The target is a bacterial protein containing a DUF4406 domain. Its binding site is mostly helical, with exposed nonpolar side chains among several arginines. The binder is a helical miniprotein of 66 residues.

Target sequence: MRLYLAGPMTGYPDYNYPAFFAAADALRHAGYTILNPADIGLHPTWTWADYMRVGLDTLTTHAEAVAVLPGWEASRGARLEVRLARRLGLRVHTVFTWHALTPLFIPRRFTWSASAASVARILDSQ

Starting binder: MSKKEIVKEFLFKLVDMLEKVGGKASEEDIDDALDAIMALNKDASEESIEKLSNYLEESYDNFKKP

The two are predicted to dock like this:
């Protein structure tokens, strides 16, 4: 299941890329496929609109749902992405909630740590 | 051009407008524009596309006003 990450970048240290990469790693380990805007990298000649066009193209073409990072409500870009995603009929949840929803969306065929206690302990360390 | 490509083209136009006008567009104006663009999924005739294009042009002119 392909999740697009939405969250604030402008005004954060390192454009909040560490939070985006951390969220992507956590959700990929849970079994989701992550469409991470931080993978675009910095382009010195790009404007806000240039980044947004790439994000909206990814949302309309590839995304199956959206995971929001803390602070997305204050981000003009993330709010637009969430507004569009809802109009596309995509589920929108926080990174934490997507972790909790893993058993409903990610089929597990081998379960070395599939017990609820083992999974909960792994999630608590993140 | 497919409905999906037409919708994306208008979404890009909206993003360009929002960059130029900044915070002058209210959240309601943005929601209204998104609703109008997404309505193309139901009707993407030449007439509907022309009406949407004219609507966005008028909205942009209004957003630029002090």
């Amino acid at each position: 299941m392909r999740l697009y990450l939405a969250g604030p970048m402008t005004g954060y240290p390192d454009y909040n890329y560490p939070a985006f990469f951390a969220a992507a790693d956590a959700l990929r380990h849970a079994g989701y496929t992550i469409l991470n805007p931080a993978d675009i990298g910095l382009h010195p000649t790009w404007t806000w609109a240039d980044y947004m066009r790439v994000g909206l193209d990814t949302l309309t073409t590839h995304a199956e749902a959206v995971a929001v990072l803390p602070g997305w409500e204050a981000s003009r870009g993330a709010r637009l992405e969430v507004r569009l995603a809802r109009r596309l009929g995509l589920r929108v949840h926080t990174v934490f909630t997507w972790h909790a929803l893993t058993p409903l969306f990610i089929p597990r065929r081998f379960t070395w740590s599939a017990s609820a206690a083992s999974v909960a302990r792994i999630l608590d360390s993140q | 051009m497919s409905k999906k490509e037409i919708v994306k083209e208008f979404l890009f136009k909206l993003v360009d407008m929002l960059e130029k006008v900044g915070g002058k567009a209210s959240e309601e104006d943005i929601d209204d524009a998104l609703d109008a663009i997404m309505a193309l999924n139901k009707d993407a005739s030449e007439e509907s596309i022309e009406k949407l294009s004219n609507y966005l042009e008028e909205s942009y002119d209004n957003f630029k006003k002090p």

All structures and binding effects here are model predictions, not experimental findings. Each candidate is made from, and compared with, the best design so far, called the parent sequence.

## Candidate 1: positions 4 and 22

The replacements are K4→P and G22→W. In the binder's first helix, K4 hydrogen-bonds to the backbone of target T60, while G22, in a loop, grazes target R76. The candidate is predicted to bind worse and is dropped. W22 settles against target W48 and R76, but P4 makes no stable contact, and binder L18 loses its backbone hydrogen bond to R76. Proline may disturb the helix, or tryptophan may strain the loop.

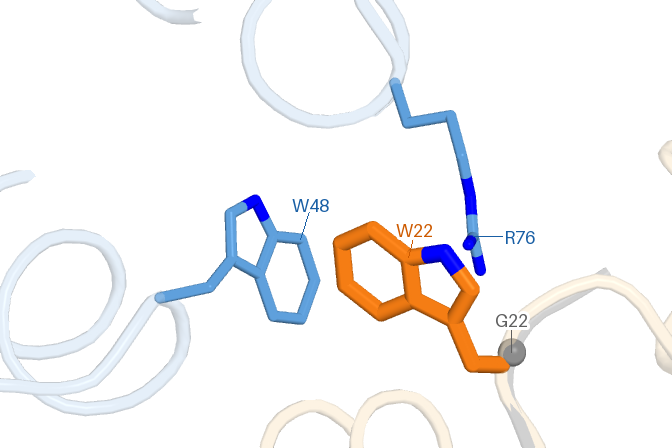
G22→W beside target W48 and R76, with the old side chain gray, the new one orange and target residues blue. Throughout, dashed lines are the polar contacts of just the one model drawn; a bond that most other predictions lack is treated as absent in the text.

## Candidate 2: positions 4, 19 and 27

This candidate combines K4→R, E19→R and E27→L. K4 bonds to the target's T60 backbone, and E19 to target T47 and the backbone of W48 and A49. E27, in the second helix, forms salt bridges with target R79 and R83. A much weaker binder is expected. R4 keeps its bond, but R19 and L27 make only packing contacts. Losing both acidic anchors is the likely cost.

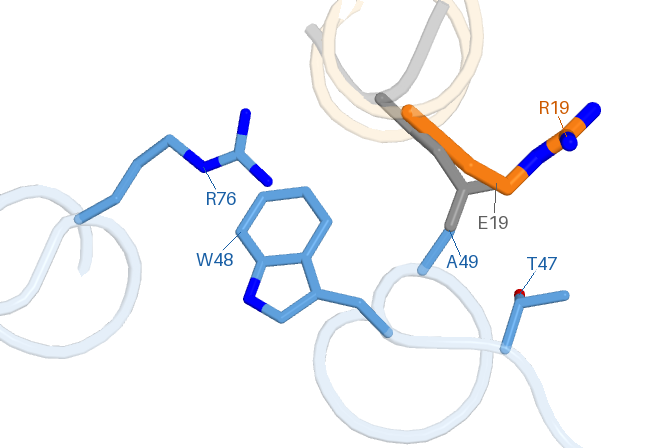
E19→R near target T47, W48 and A49.

## Candidate 3: positions 12 and 15

F12→Y and V15→L alter the first helix, where F12 lies against target R53 and V15 against W48, A49, M52 and L56. Binding is predicted to be far worse. Y12 still meets R53, but L15 trades A49 for R53, and binder E19 loses its bond to the W48 backbone. Leucine may be too large for this spot.

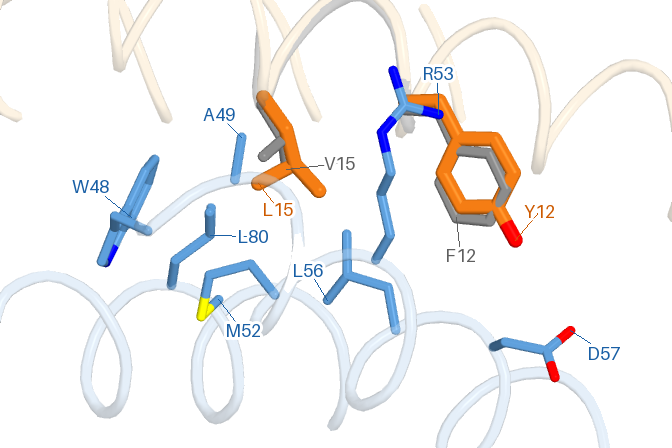
V15→L and F12→Y facing target W48, M52, R53 and L56.

## Candidate 4: positions 8 and 49

K8→L replaces a salt-bridge partner of target D57, and I49→V changes a third-helix binder residue with no stable target contact. The result is expected to be a stronger binder and becomes the parent sequence. The binder shifts: L8 rests on target L56 and D57, while binder K4 and V7 reach target W112 and K4 bonds to T61. Nonpolar packing may be worth more here than an exposed salt bridge, though V49 could contribute.

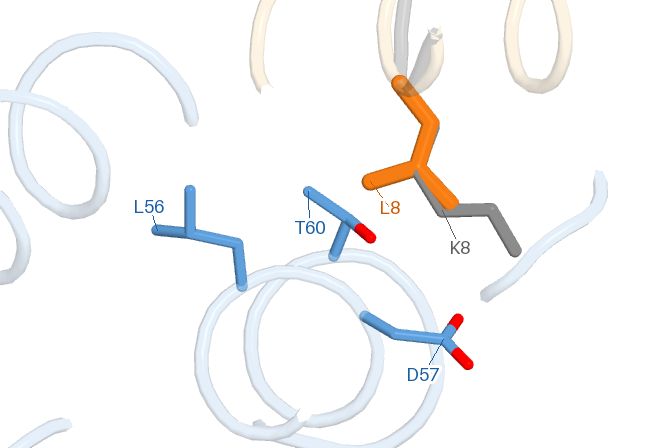
K8→L near target L56, D57 and T60, with the old binder laid onto the new pose.

## Candidate 5: positions 11 and 16

L11→M and D16→W replace a leucine touching target L84 and an aspartate paired with target R53. This candidate is predicted to bind much worse. M11 reaches target L56, L80 and L84, but W16 only brushes R53, and the binder moves, losing its W112 contacts. The broken salt bridge and the shift probably outweigh the added packing.

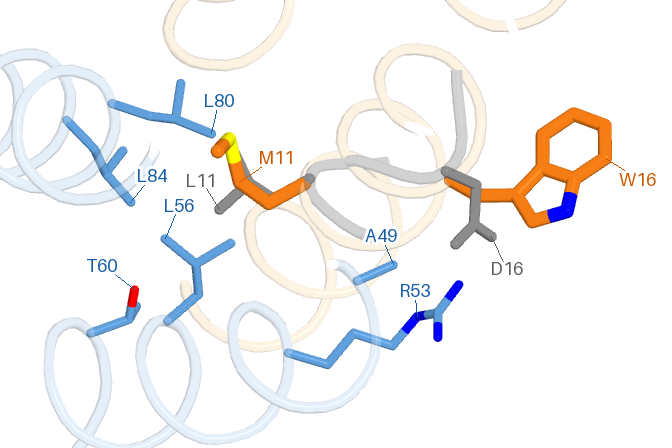
L11→M and D16→W with target R53, L56, L80 and L84.

## Candidate 6: positions 15, 17 and 27

Here the replacements are V15→A, M17→I and E27→D. V15 contacts target W48, A49 and M52, M17 has no lasting target contact, and E27 pairs with target R79 and R83. Better binding is predicted, so all three carry forward. A15 touches the target only lightly, I17 stays clear, and D27 keeps both salt bridges. Binder L18 and D31 gain packing on target L80 and R83, respectively. Shorter side chains may let the helices sit closer, consistent with the leucine result at position 15.

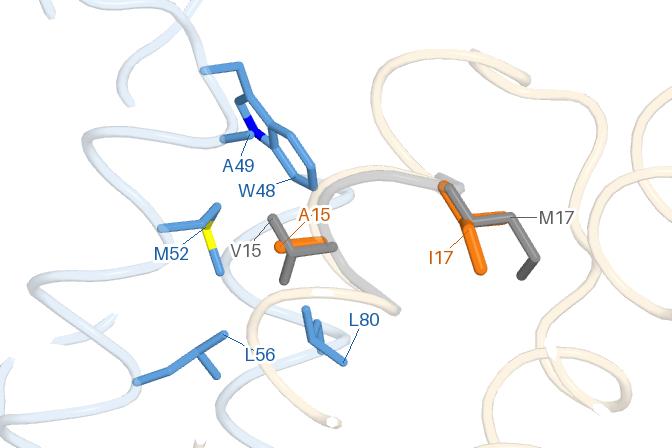
V15→A and M17→I, shown with target W48, A49, M52 and L56.

## Candidate 7: positions 19 and 30

E19→M is paired with I30→T. E19 hydrogen-bonds to target T47 and the A49 backbone, while I30 skims target L80 and R83. The candidate is expected to be a far weaker binder. M19 packs against T47, W48 and A49 without those bonds, and T30 only grazes L80. Methionine cannot stand in for a carboxylate, which may explain part of the loss.

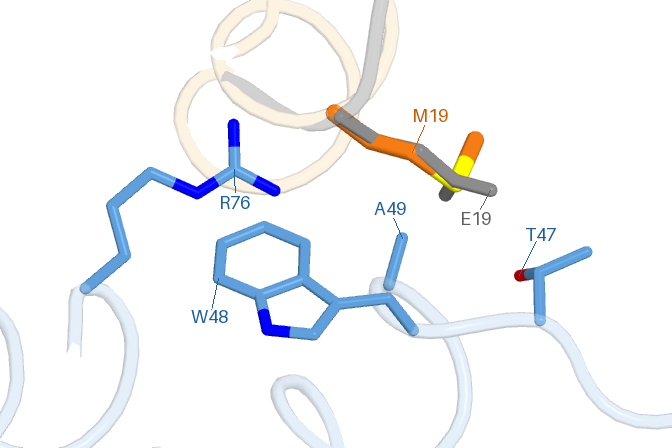
E19→M against target T47, W48 and A49.

## Candidate 8: positions 31 and 38

D31→Q and M38→E lie in the second helix. D31 forms salt bridges with target R83 and R87, and M38 leans on R87. Predicted binding is far worse, and no reliable bound structure emerges. Plausibly, glutamine gives up useful charge while glutamate brings charge too near target L84 and L88.

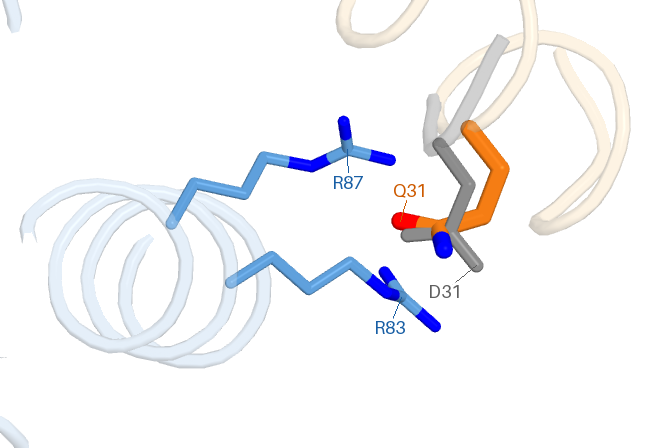
D31→Q with target R83 and R87.

## Candidate 9: positions 19, 22 and 34

This candidate carries E19→K, G22→A and L34→F. E19 bonds to target T47 and A49, the G22 backbone bonds to target R76, and L34 sits against target L80, R83 and R87. It is predicted to bind far worse, with its placement left uncertain. Charge reversal, a stiffer loop or crowding by phenylalanine could each be responsible.

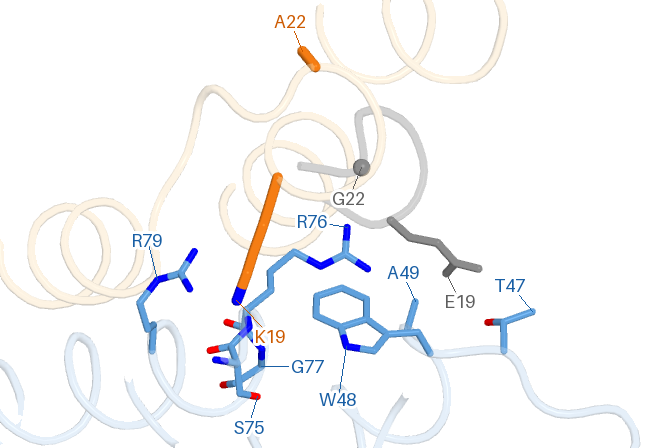
E19→K and G22→A near target T47, W48, A49 and R76, with the variant laid onto the earlier design's pose.

## Candidate 10: positions 30 and 39

I30→T is now combined with A39→P. I30 lightly touches target L80 and R83, whereas A39 has no stable target contact. The pair is expected to make a much weaker binder. T30 still grazes L80 and P39 stays off the target, so their contacts explain little. Proline may distort the second helix, but T30, also present in candidate 7, could be harmful itself.

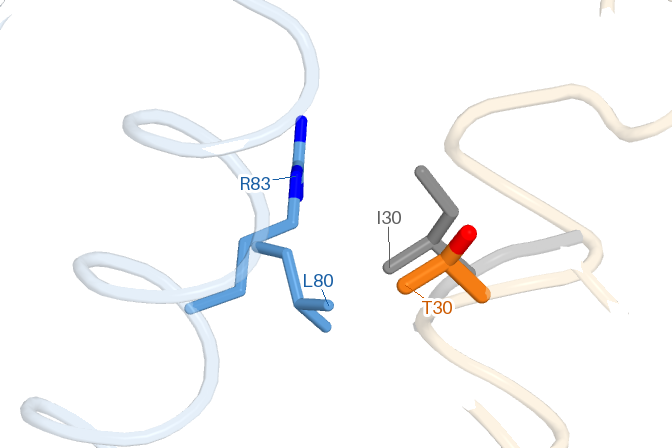
I30→T near target L80 and R83.

## Candidate 11: positions 14 and 27

L14→F changes a residue just within reach of target L80, and D27→N changes the partner of target R79 and R83. Binding is predicted to be about the same, and the parent sequence stays. F14 packs on L80, N27 hydrogen-bonds to R79, and the binder's A25 backbone also bonds to R79. These gains may offset the lost salt bridges, suggesting that position 27 need not be charged.

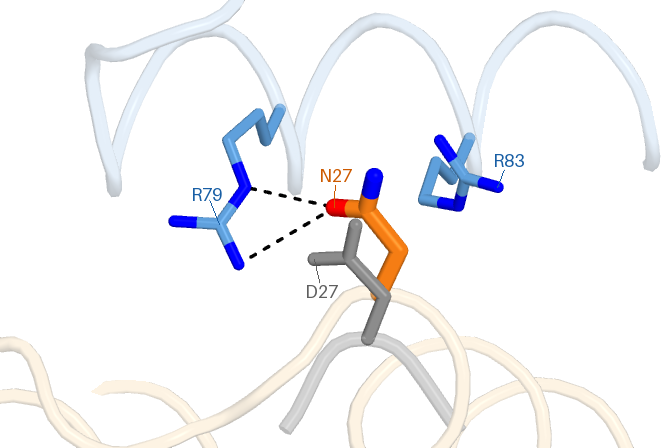
D27→N beside target R79 and R83.

## Candidate 12: positions 33 and 41

A33→M and N41→R replace two second-helix residues, neither in steady contact with the target. The candidate is predicted to bind better and becomes the parent sequence. M33 remains off the interface, but R41 hydrogen-bonds to the backbone of target R87, and binder M38 gains contacts with target L84 and L88. Arginine's reach probably helps secure this end of the helix, although M33 may act indirectly.

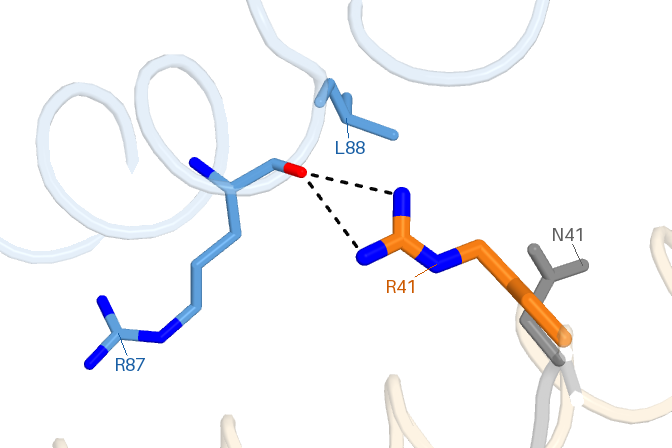
N41→R near target R87 and L88.

## Candidate 13: positions 34 and 41

L34→W and R41→F introduce aromatic rings. L34 nestles among target L80, R83 and R87, and R41 bonds to the R87 backbone. A far weaker binder is expected, and the complex cannot be modelled with confidence. Phenylalanine cannot supply that bond, and tryptophan may overfill the space, as phenylalanine may have in candidate 9.

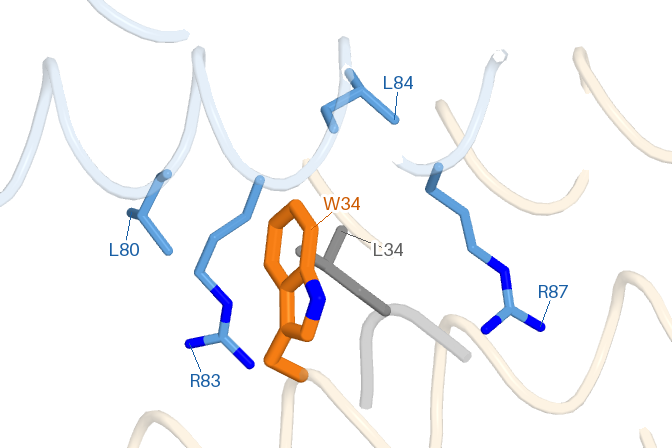
L34→W with target L80, R83, L84 and R87.

## Candidate 14: positions 31 and 38

The replacements are D31→L and M38→L. D31 pairs with target R83 and R87, while M38 spans target L84, R87 and L88. This candidate is predicted to bind worse. L31 touches R83 but forms no salt bridges, and L38 misses L88. Together with candidate 8, this suggests a preference for charge at position 31, a long nonpolar side chain at 38, or both.

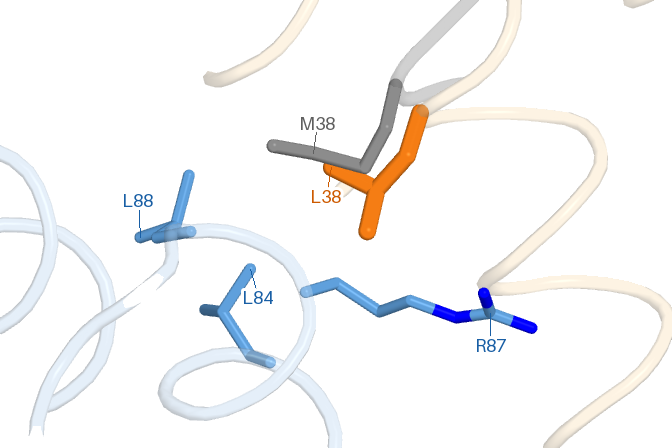
M38→L facing target L84, R87 and L88.

## Candidate 15: positions 8 and 14

L8→G accompanies L14→F. L8 rests on target D57, and L14 grazes target L80. The prediction is for much worse binding. F14 again packs on L80, but G8 loses contact with the target. Since F14 is tolerated in candidate 11, glycine is the likelier cause, removing packing and perhaps loosening the helix.

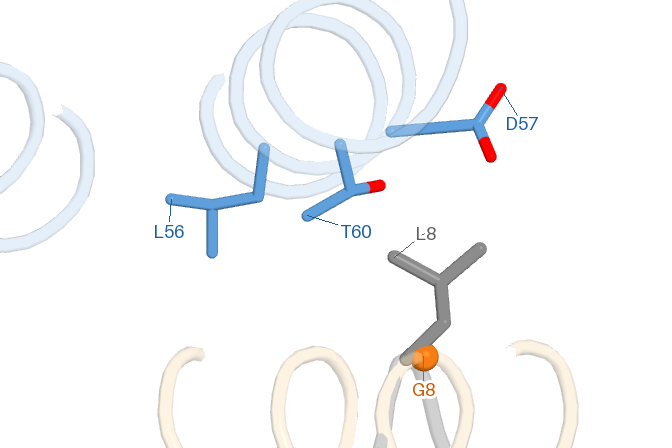
L8→G near target L56, D57 and T60.

## Candidate 16: positions 4 and 20

K4→V replaces a lysine lying against target T61, and K20→D one with no stable target contact. The candidate is expected to bind about as well as the parent sequence, which is retained. V4 brushes target T60 and T61, and D20 stays clear. Neither lysine appears essential.

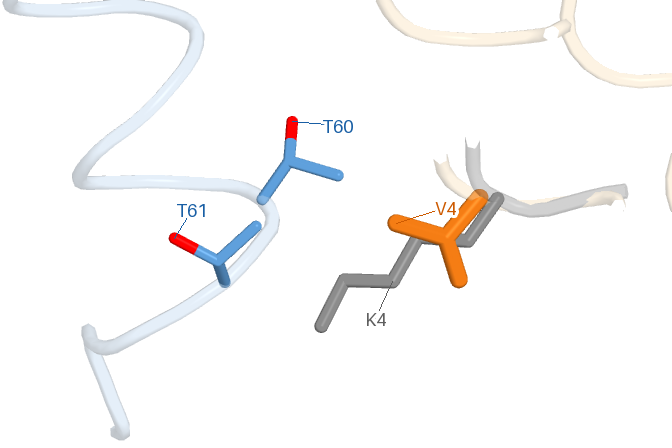
K4→V beside target T60 and T61.

## What the target favors

The best design is candidate 12, which carries K8→L, V15→A, M17→I, E27→D, A33→M, N41→R and I49→V. It is predicted to bind far better than the starting binder, with a confidently modelled interface.

Final sequence: MSKKEIVLEFLFKLADILEKVGGKASDEDIDDMLDAIMALRKDASEESVEKLSNYLEESYDNFKKP

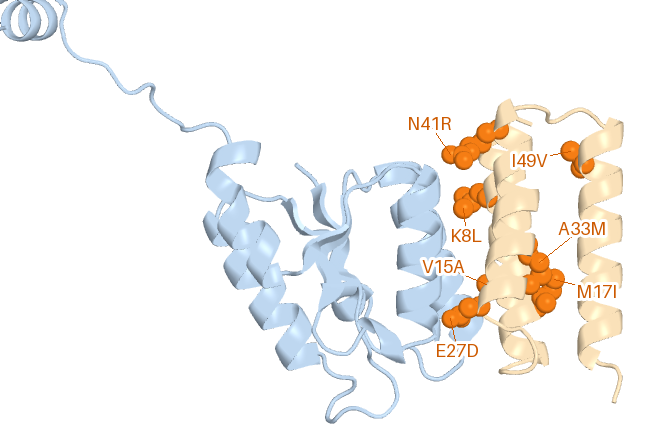
The final complex, with the target pale blue, the binder pale orange and side chains that differ from the start as orange spheres.

Because replacements came in groups, preferences at single positions remain inferences. On the binder's first helix, the predictions favor leucine at 8, a small side chain at 15, aspartate at 16 for target R53, and glutamate at 19 for target T47 and the adjoining backbone. Binder L11, F12 and L18 supply packing, while position 4 tolerates valine.

On the second helix, they favor acidic residues at 27, 31 and 35 facing target R79, R83 and R87, although asparagine can serve at 27. Binder L34 and M38 cover the target's L80, L84 and L88, and R41 reaches its R87 backbone. The predictions argue against proline or glycine in these helices, threonine at 30, aromatic rings at 34, and trading hydrogen bonds or salt bridges at 16, 19 and 31 for nonpolar bulk.